Biochemist: The target is bacterial alpha-ribazole phosphatase: MPFDRRRHHRQGGRNLVARLILVRHGETEWNKLARYQGQTDIELNETGIRQAHRAAERLARENVQTIYSSDLKRARATAEIIALKNPNVHTVHSTPLLREMHFGDFEGLTFDQIEERYQLIFSASPSWRSRGPQVRAPNGESIADLARRVDRFWEEVRERLGEETILIVAHGGPLQVLICRLLGIGLEHWWQIRLSGASISILDTHPQGASLALLNSTSHLE

The starting minibinder is: MSLLEILKKLDEMDKEEMIEFLEEQIEISDGEDKEFLQVLLEVVKEYPDEKDLRKLLKYVRKAVENGENPEQIKDYLEFMMVFGDIFRFIF

Co-folded model of the target and the binder:
């Protein structure tokens, strides 16, 4: 095999199909206020715009060839700002497949408001936790619903992959799901992957799977 | 028995009586009513504080009395049973 992974100590034979750079959108006022946003189309605030510019500067030396984003304003604006520093990219490809989980009735509420309104219920058993991916937010989505549309997005993208660098700008939920899928992590664990606003994560994909090269980097924001 | 009648009877019961009663009602129910009662039974079994359980059951009964959709009430209960302890860490 000309590209055996066990021989990568030579550094001359990487089996890389694509490099995925994942960026969570910059701050919004609802992030600052700790309100659940979901698919409510809140825009970046001033801090979020500055964060997107910092991400753009950090990514200017990456050979980004293609940018995908959620079609929600906060993600699309972040992606468009990053595109300004990447002259080989002429278009940001937005898609609803990368939207945040629809939080339904919880959108616009803080955790404290939800706790007060619904009388806090705690999880009491592992059997409830293992069913978690299938449980929907009221009038919203489940993580399994989100995963189905992220899977559709990834299936469409990977059919066209060569050895290229792709940027994906989206939200916590869809990026956490994509990371889980690429690394073989069960969806019930999605919440355990922390992604800060405007953070950068990198996965290197290849036929046998993916490698996590960077997770939740915020050094460009300092 | 209607969901509202079941919920009213729970007010008069201790926790062990609630469990036994709900198990009986589940056995004779089908469809969406059965699914609702199954979730409610698990809530009754696993809720740690009886005073808080009674507040929750009163909330559920009033929601049904007010004509709220039992399927939506079930979704709230399930969501909070699964995510209530970690929900603050989601975003």
């Amino acid at each position: 095999m000309p590209f055996d992974r066990r021989r990568h100590h030579r550094q001359g034979g990487r089996n890389l199909v694509a490099r995925l750079i994942l960026v969570r959108h910059g701050e919004t006022e609802w992030n600052k206020l700790a309100r659940y946003q979901g698919q409510t189309d809140i825009e970046l605030n001033e801090t979020g715009i500055r964060q997107a510019h910092r991400a753009a500067e950090r990514l200017a030396r990456e050979n980004v060839q293609t940018i995908y984003s959620s079609d929600l304003k906060r993600a699309r604006a972040t992606a468009e700002i990053i595109a300004l520093k990447n002259p080989n990219v002429h278009t940001v490809h937005s898609t609803p497949l990368l939207r945040e989980m629809h939080f339904g009735d919880f959108e616009g509420l803080t955790f404290d408001q939800i706790e007060e309104r619904y009388q806090l219920i705690f999880s009491a058993s592992p059997s409830w936790r293992s069913r978690g991916p299938q449980v929907r937010a009221p009038n919203g989505e489940s993580i399994a619903d989100l995963a189905r549309r992220v899977d559709r997005f990834w299936e469409e993208v990977r059919e066209r992959l060569g050895e290229e660098t792709i940027l994906i700008v989206a939200h916590g939920g869809p990026l956490q799901v994509l990371i889980c899928r690429l690394l073989g992590i069960g969806l019930e664990h999605w919440w355990q992957i922390r992604l800060s606003g405007a953070s950068i994560s990198i996965l290197d994909t290849h036929p046998q799977g993916a490698s996590l090269a960077l997770l939740n980097s915020t050094s460009h924001l300092e | 028995m209607s969901l509202l009648e079941i919920l009213k009877k729970l007010d008069e019961m201790d926790k062990e009586e609630m469990i036994e009663f709900l198990e009986e009602q589940i056995e004779i129910s089908d469809g969406e009513d059965k699914e609702f009662l199954q979730v409610l039974l698990e809530v009754v079994k696993e809720y740690p504080d009886e005073k808080d359980l009674r507040k929750l059951l009163k909330y559920v009964r009033k929601a049904v009395e007010n004509g709220e959709n039992p399927e939506q009430i079930k979704d709230y209960l399930e969501f909070m049973m699964v995510f209530g302890d970690i929900f603050r860490f989601i975003f």

Structural biologist: Every structure and binding outcome we discuss comes from a computational prediction, not a measurement.

Biochemist: The first step makes Y76P and F79K in the binder's helix 5. What happens?

Structural biologist: Tyr76 hydrogen-bonds to target Asp105 and rests against Phe106, Tyr118 and Pro138, while Phe79 meets target Phe106, Val135, Arg136 and Ala137. The pair is predicted to diminish binding sharply, leaving no reliable pose. Proline probably disrupts the helix, and lysine brings charge into a largely nonpolar site. The starting design remains our baseline.

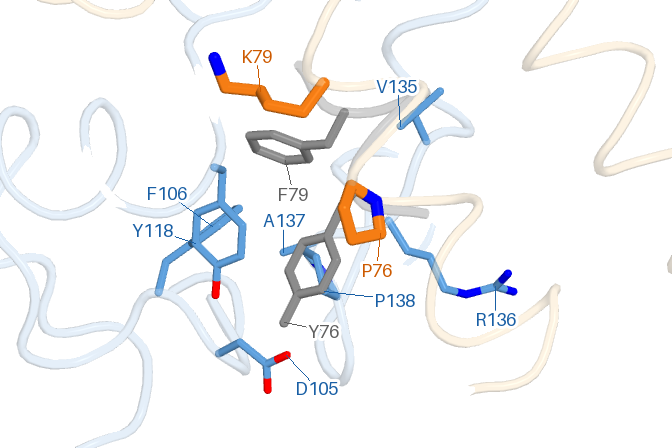
Y76P and F79K overlaid on the earlier pose near target Asp105, Phe106 and Val135, with old side chains gray, new ones orange and target residues blue. Dashes in these pictures mark polar contacts in a single prediction; the discussion ignores those that don't recur across predictions.

Biochemist: What about Y76L and F79I at those same positions?

Structural biologist: These replace the same rings beside target Phe106. Again binding is predicted to diminish greatly, and the binder cannot be placed with confidence. Hydrophobicity alone seems insufficient, so size or shape may matter at one position or both.

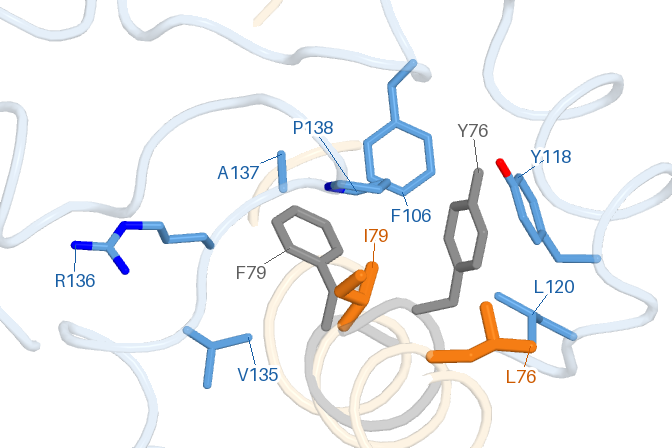
Y76L and F79I near target Phe106, Tyr118 and Val135.

Biochemist: And M80N with M81A, further along that helix?

Structural biologist: Met80 lies against target Phe106 and Tyr118, and Met81 against target Trp128. This step is predicted to diminish binding. No dependable pose emerges, but shorter side chains, one of them polar, would plausibly cover those rings less well.

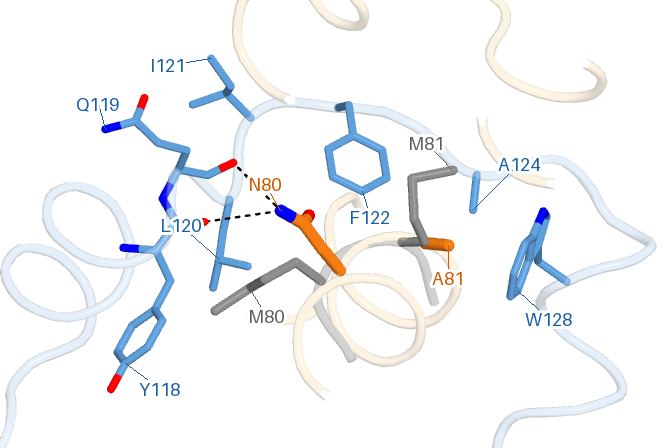
M80N and M81A near target Tyr118, Phe122 and Trp128.

Biochemist: Suppose M81A is paired with Q72K instead?

Structural biologist: Gln72, also in helix 5, hydrogen-bonds to target Asn139. Predicted binding is about unchanged, so neither mutation is kept. Lys72 forms a salt bridge with target Asp105, and Ala81 touches target Phe122 and Trp128. That points to M80N as the previous problem, unless the lysine is masking a loss.

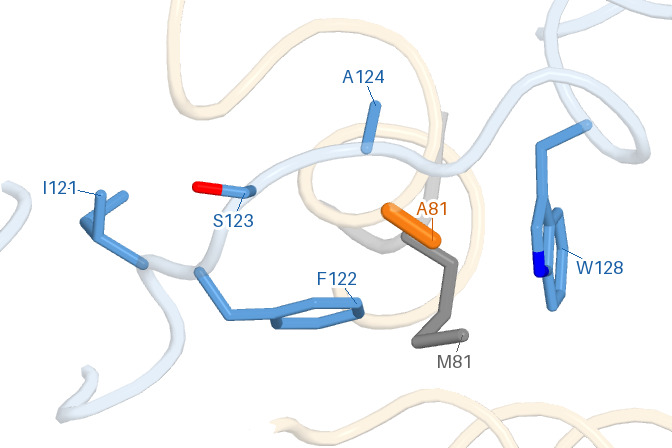
M81A beside target Phe122 and Trp128.

Biochemist: What does V82A do alone?

Structural biologist: Val82, in helix 5, contacts target Trp128 and Gly132, with a backbone hydrogen bond to Arg129. Alanine is predicted to boost binding and enters the baseline. It settles against target Val135, while binder Glu46 reaches target Ser127 and binder Phe87 reaches target Phe103. The smaller side chain may let the binder seat better, despite a lost salt bridge between binder Asp85 and target Arg129.

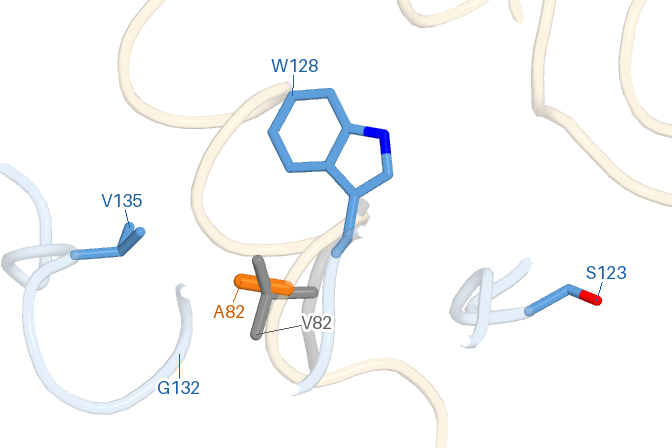
V82A among target Trp128, Gly132 and Val135.

Biochemist: How do E42V in helix 3 and M81Y fare on that baseline?

Structural biologist: Both original residues touch target Trp128, and Glu42 forms a salt bridge with target Arg131. Together the mutations are predicted to diminish binding and are dropped. Both replacements still meet Trp128, but the bridge disappears, as do binder Leu56's and Tyr59's contacts with target Leu120. The bulky tyrosine may shift the fit, though its effect isn't isolated.

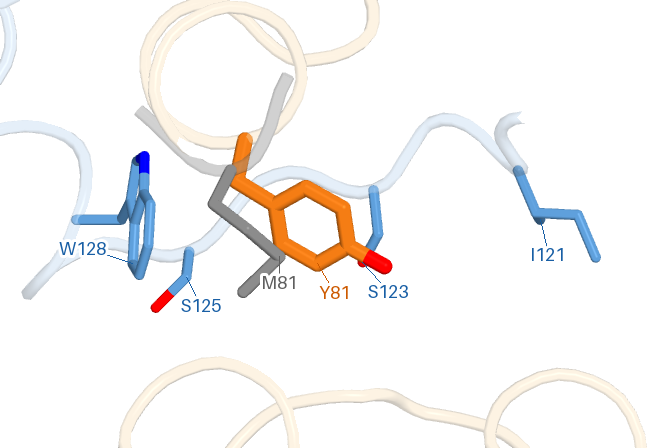
M81Y near target Ser125 and Trp128.

Biochemist: What comes of F79W together with F87G in helix 6?

Structural biologist: Phe79 occupies the site around target Phe106 and Val135. Phe87 nestles among target Tyr36, Phe103, Phe106 and Phe111. The prediction is essentially level, and the baseline stands. Trp79 extends to target Met101 and Phe103, whereas Gly87 retains only the backbone hydrogen bond to Tyr36. A gain at one site may cancel a loss at the other.

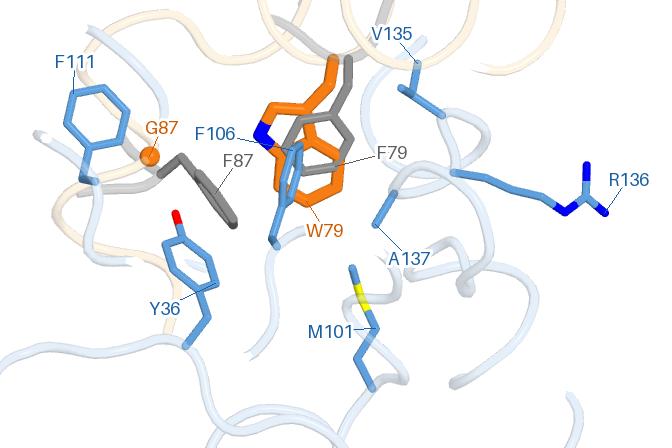
F79W and F87G with target Tyr36, Met101, Phe106 and Phe111.

Biochemist: And F79W with I90F?

Structural biologist: Ile90, in helix 6, leans on target Trp190 and Trp191, and Phe79 sits as before. This combination is predicted to boost binding, and both mutations carry forward. Trp79 again reaches target Met101 and Phe103, while Phe90 keeps the tryptophans and adds Phe103. Larger rings probably fill this hydrophobic region more completely, though neither earns the credit alone.

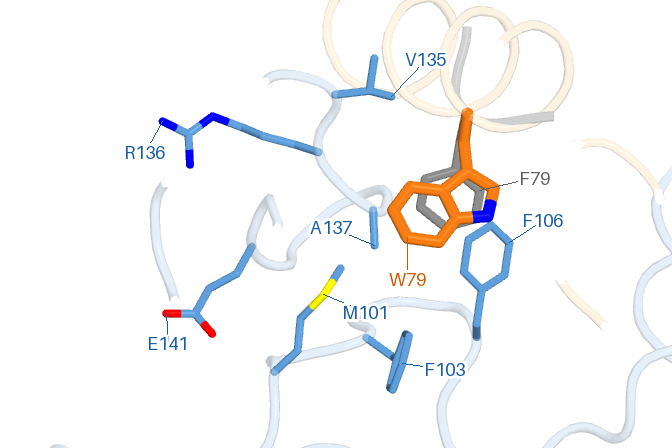
F79W among target Met101, Phe103, Phe106 and Val135.

Biochemist: What happens with F87D by itself?

Structural biologist: Phe87 now touches target Ile114 as well as its aromatic neighbors. Aspartate is predicted to diminish binding, so phenylalanine stays. Asp87 hydrogen-bonds to target Tyr36 and touches Phe111, but gives up Phe103, Phe106 and Ile114. Lost packing and a charge in oily surroundings are the likely costs.

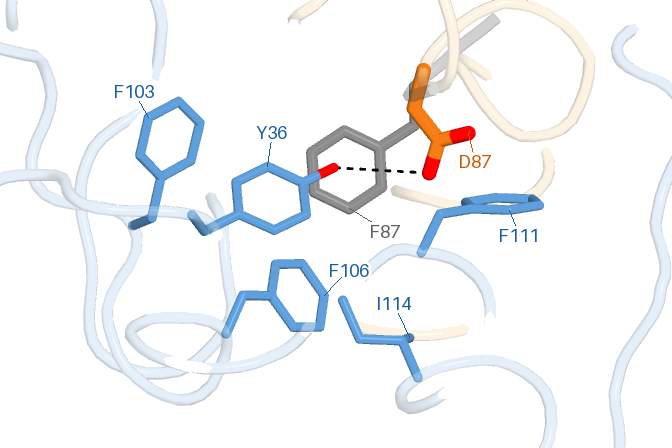
F87D with target Tyr36, Phe103, Phe106, Phe111 and Ile114.

Biochemist: How about K55Y in helix 4 with G84V in the loop before helix 6?

Structural biologist: Lys55 only grazes target Gln119, and Gly84 brushes target Phe111 and Ile121 through Ser123. Binding is predicted to diminish, and both are discarded. Tyr55 gains target Ile121, and Val84 meets target Phe122 through Ala124, so the local contacts don't explain it. The loop may need glycine's flexibility, and binder Arg88 also loses its salt bridge to target Asp112.

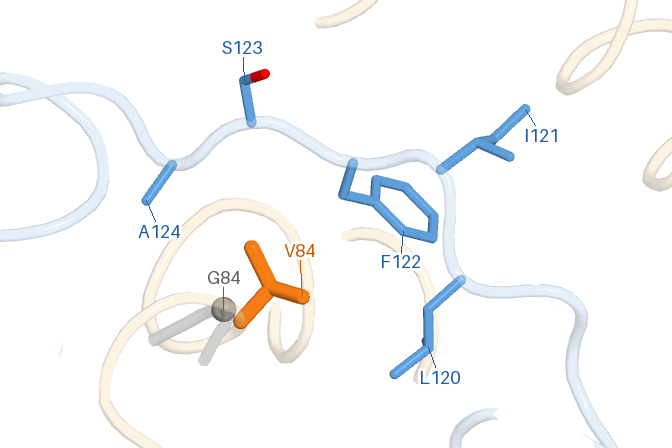
G84V beside target Phe122, Ser123 and Ala124.

Biochemist: What follows from E42D with Q72K?

Structural biologist: Glu42 contacts target Trp128 and Arg131, and Gln72 bonds to target Asn139. Predicted binding hardly moves, leaving the baseline as it is. Asp42 preserves the packing and salt bridge, while Lys72 trades the hydrogen bond for a bridge to target Asp105. These look like roughly equivalent polar arrangements.

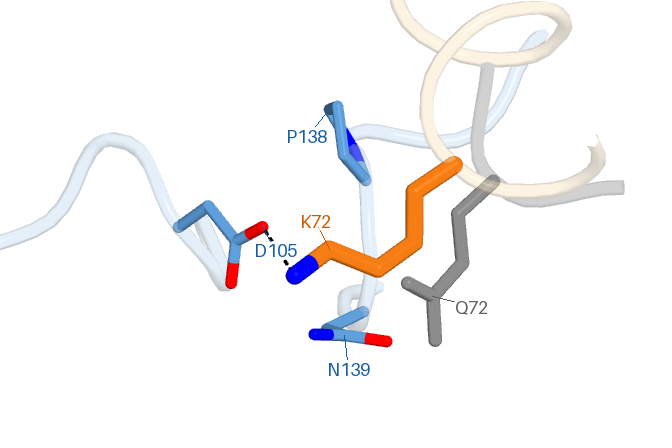
Q72K near target Asp105, Pro138 and Asn139.

Biochemist: And the charge reversal R61E in helix 4?

Structural biologist: Arg61 has no persistent contact with the target. Binding is predicted to stay much the same, and the mutation isn't adopted. Glu61 finds no partner either, presumably because it lies outside the interface.

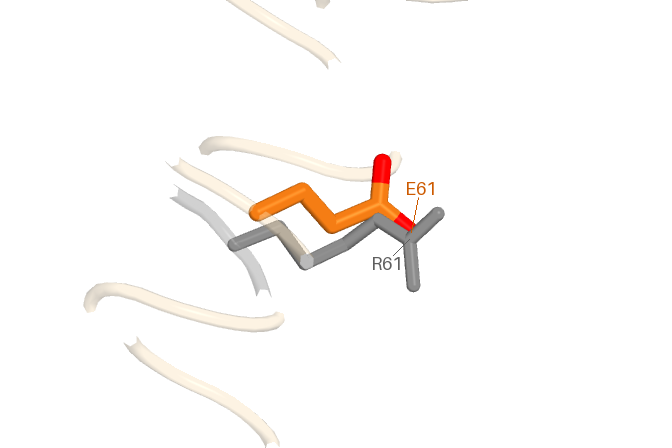
R61E, with no target residue near enough to draw.

Biochemist: What do D85E in helix 6 and F91L at the binder's tail do?

Structural biologist: Asp85 skims target Phe111 and Ile121 through Ser123, while Phe91 rests on target Ala34 and Tyr36. The step is predicted to boost binding and becomes the baseline. Glu85 lies against Phe111, although near the like charge of target Glu115. Leu91 keeps the old partners, adds target Arg35 and makes a backbone hydrogen bond to target Arg24. A closer fit at either position may outweigh the repulsion.

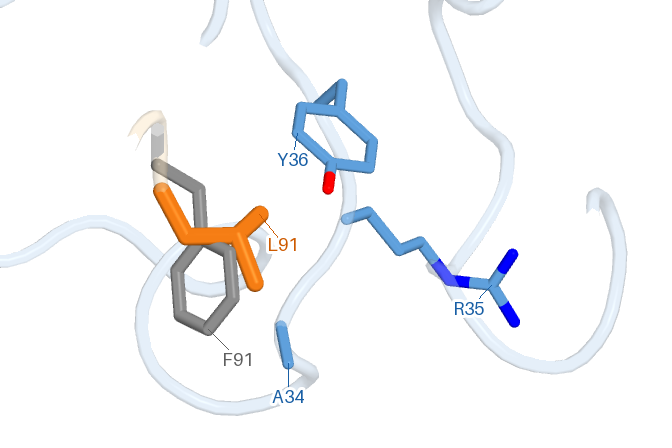
F91L beside target Ala34, Arg35 and Tyr36.

Biochemist: How does Y47I with R88A compare?

Structural biologist: Tyr47, in a loop, touches target Leu120 and Phe122. Arg88, in helix 6, contacts target Phe111 and pairs with Asp112. There is no clear change in predicted binding, so neither is retained. Ile47 loses steady contact, and Ala88 keeps only Phe111. The lost interactions may be dispensable, or offset by new ones such as binder Met80 against target Leu120.

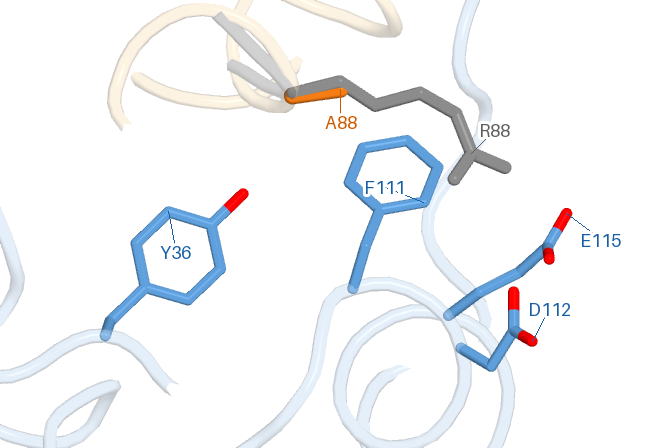
R88A near target Phe111, Asp112 and Glu115.

Biochemist: What if E42V is combined with Y76V?

Structural biologist: Here Glu42 hydrogen-bonds to target Trp128 and bridges to Arg131, while Tyr76 lies on target Phe106 and Tyr118. The two valines are predicted to boost binding and join the baseline. Val42 rests on Trp128, now accompanied by binder Val39, and Val76 keeps its predecessor's partners while adding target Pro138. Compact nonpolar groups seem to suit these surfaces. In hindsight, M81Y and the replacements of Phe79 look likelier culprits in the earlier pairs, though the baseline has changed and proline remains suspect.

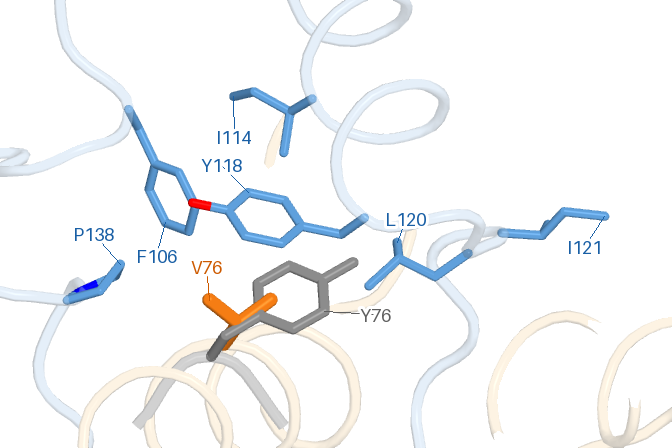
Y76V among target Phe106, Tyr118 and Pro138.

Biochemist: What about Y59Q in helix 4 and E78Y in helix 5?

Structural biologist: Tyr59 lies against target Tyr118 and Gln119. Glu78 touches target Val135 and Trp128, hydrogen-bonding to the latter. These mutations are predicted to diminish binding substantially and are rejected. Gln59 bonds to the backbone of Gln119 but leaves Tyr118, and Tyr78 keeps the packing without the hydrogen bond. Binder Val39 and Glu46 also lose contacts, suggesting that the fit around target Trp128 is disturbed.

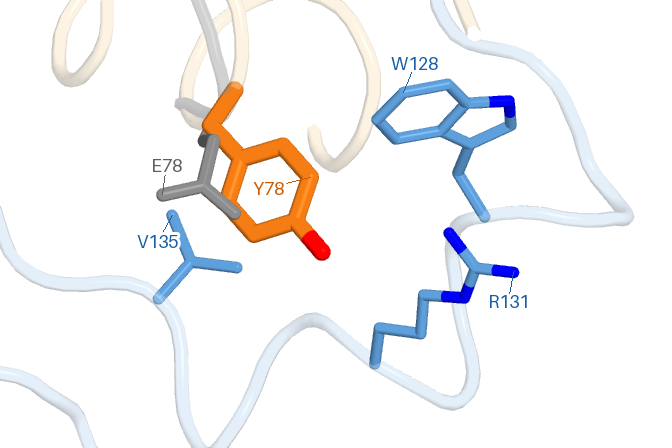
E78Y near target Trp128, Arg131 and Val135.

Biochemist: And E46W in helix 3 with P48F in the following loop?

Structural biologist: Glu46 touches target Ser125 and hydrogen-bonds to Ser127, including its backbone, while Pro48 meets target Ser123. The pair is predicted to diminish binding, so the baseline holds. Trp46 contacts target Pro126 instead, and Phe48 has no lasting partner. Large rings appear poorly matched to this serine-rich stretch.

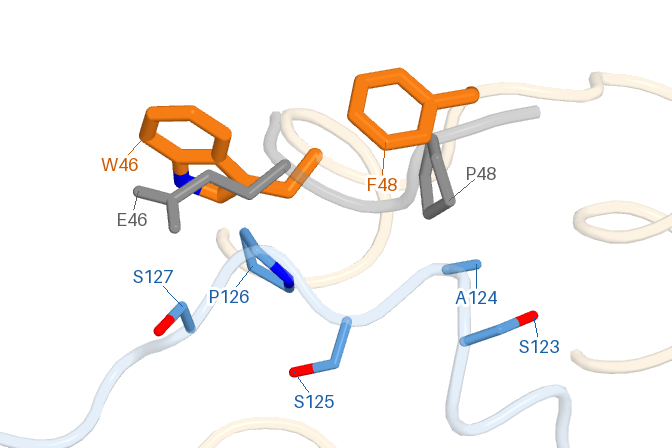
E46W and P48F along target Ser123 through Ser127.

Biochemist: Which design comes out best overall?

Structural biologist: The one carrying E42V, Y76V, F79W, V82A, D85E, I90F and F91L. Together they are predicted to boost binding greatly over the start, with a confidently modelled interface. Its sequence is: MSLLEILKKLDEMDKEEMIEFLEEQIEISDGEDKEFLQVLLVVVKEYPDEKDLRKLLKYVRKAVENGENPEQIKDVLEWMMAFGEIFRFFL

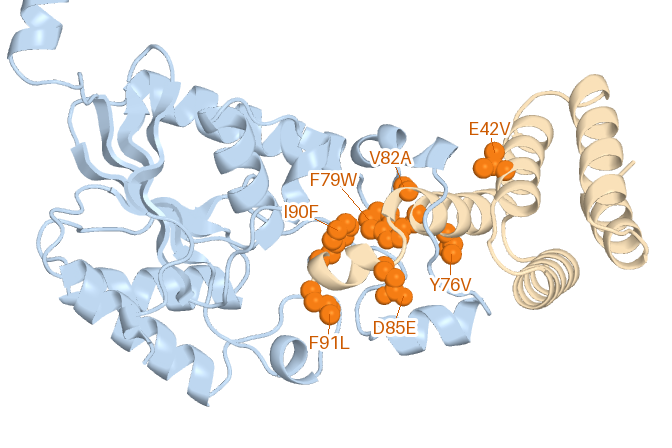
The final complex, with the target pale blue, the binder pale orange and side chains that differ from the start as orange spheres.

Biochemist: So what does this target want from a binder?

Structural biologist: The predictions favor large aromatic side chains on helices 5 and 6. Binder Trp79 fills the site lined by target Met101, Phe103, Phe106 and Val135. Binder Phe87 joins the rings around target Tyr36 and Phe111, and Phe90 spans target Phe103, Trp190 and Trp191.

Around those anchors they favor nonpolar groups without rings: alanine at binder position 82, valine at 42 and 76, leucine at 91 and probably methionine at 80. The hydrogen bonds from binder Glu46 to target Ser127 and from binder Glu78 to target Trp128 look worth preserving, as does binder Tyr59 against target Tyr118. Salt bridges from binder positions 42, 72 and 88 appear optional.

The predictions argue against charge at 79 or 87, proline within helix 5, and added bulk at 46, 48, 78, 81 or 84, which face the target stretch from Phe122 to Trp128. Most of those mutations come in pairs, so the firmest single-position lessons are the preferences for alanine over valine at 82 and phenylalanine over aspartate at 87.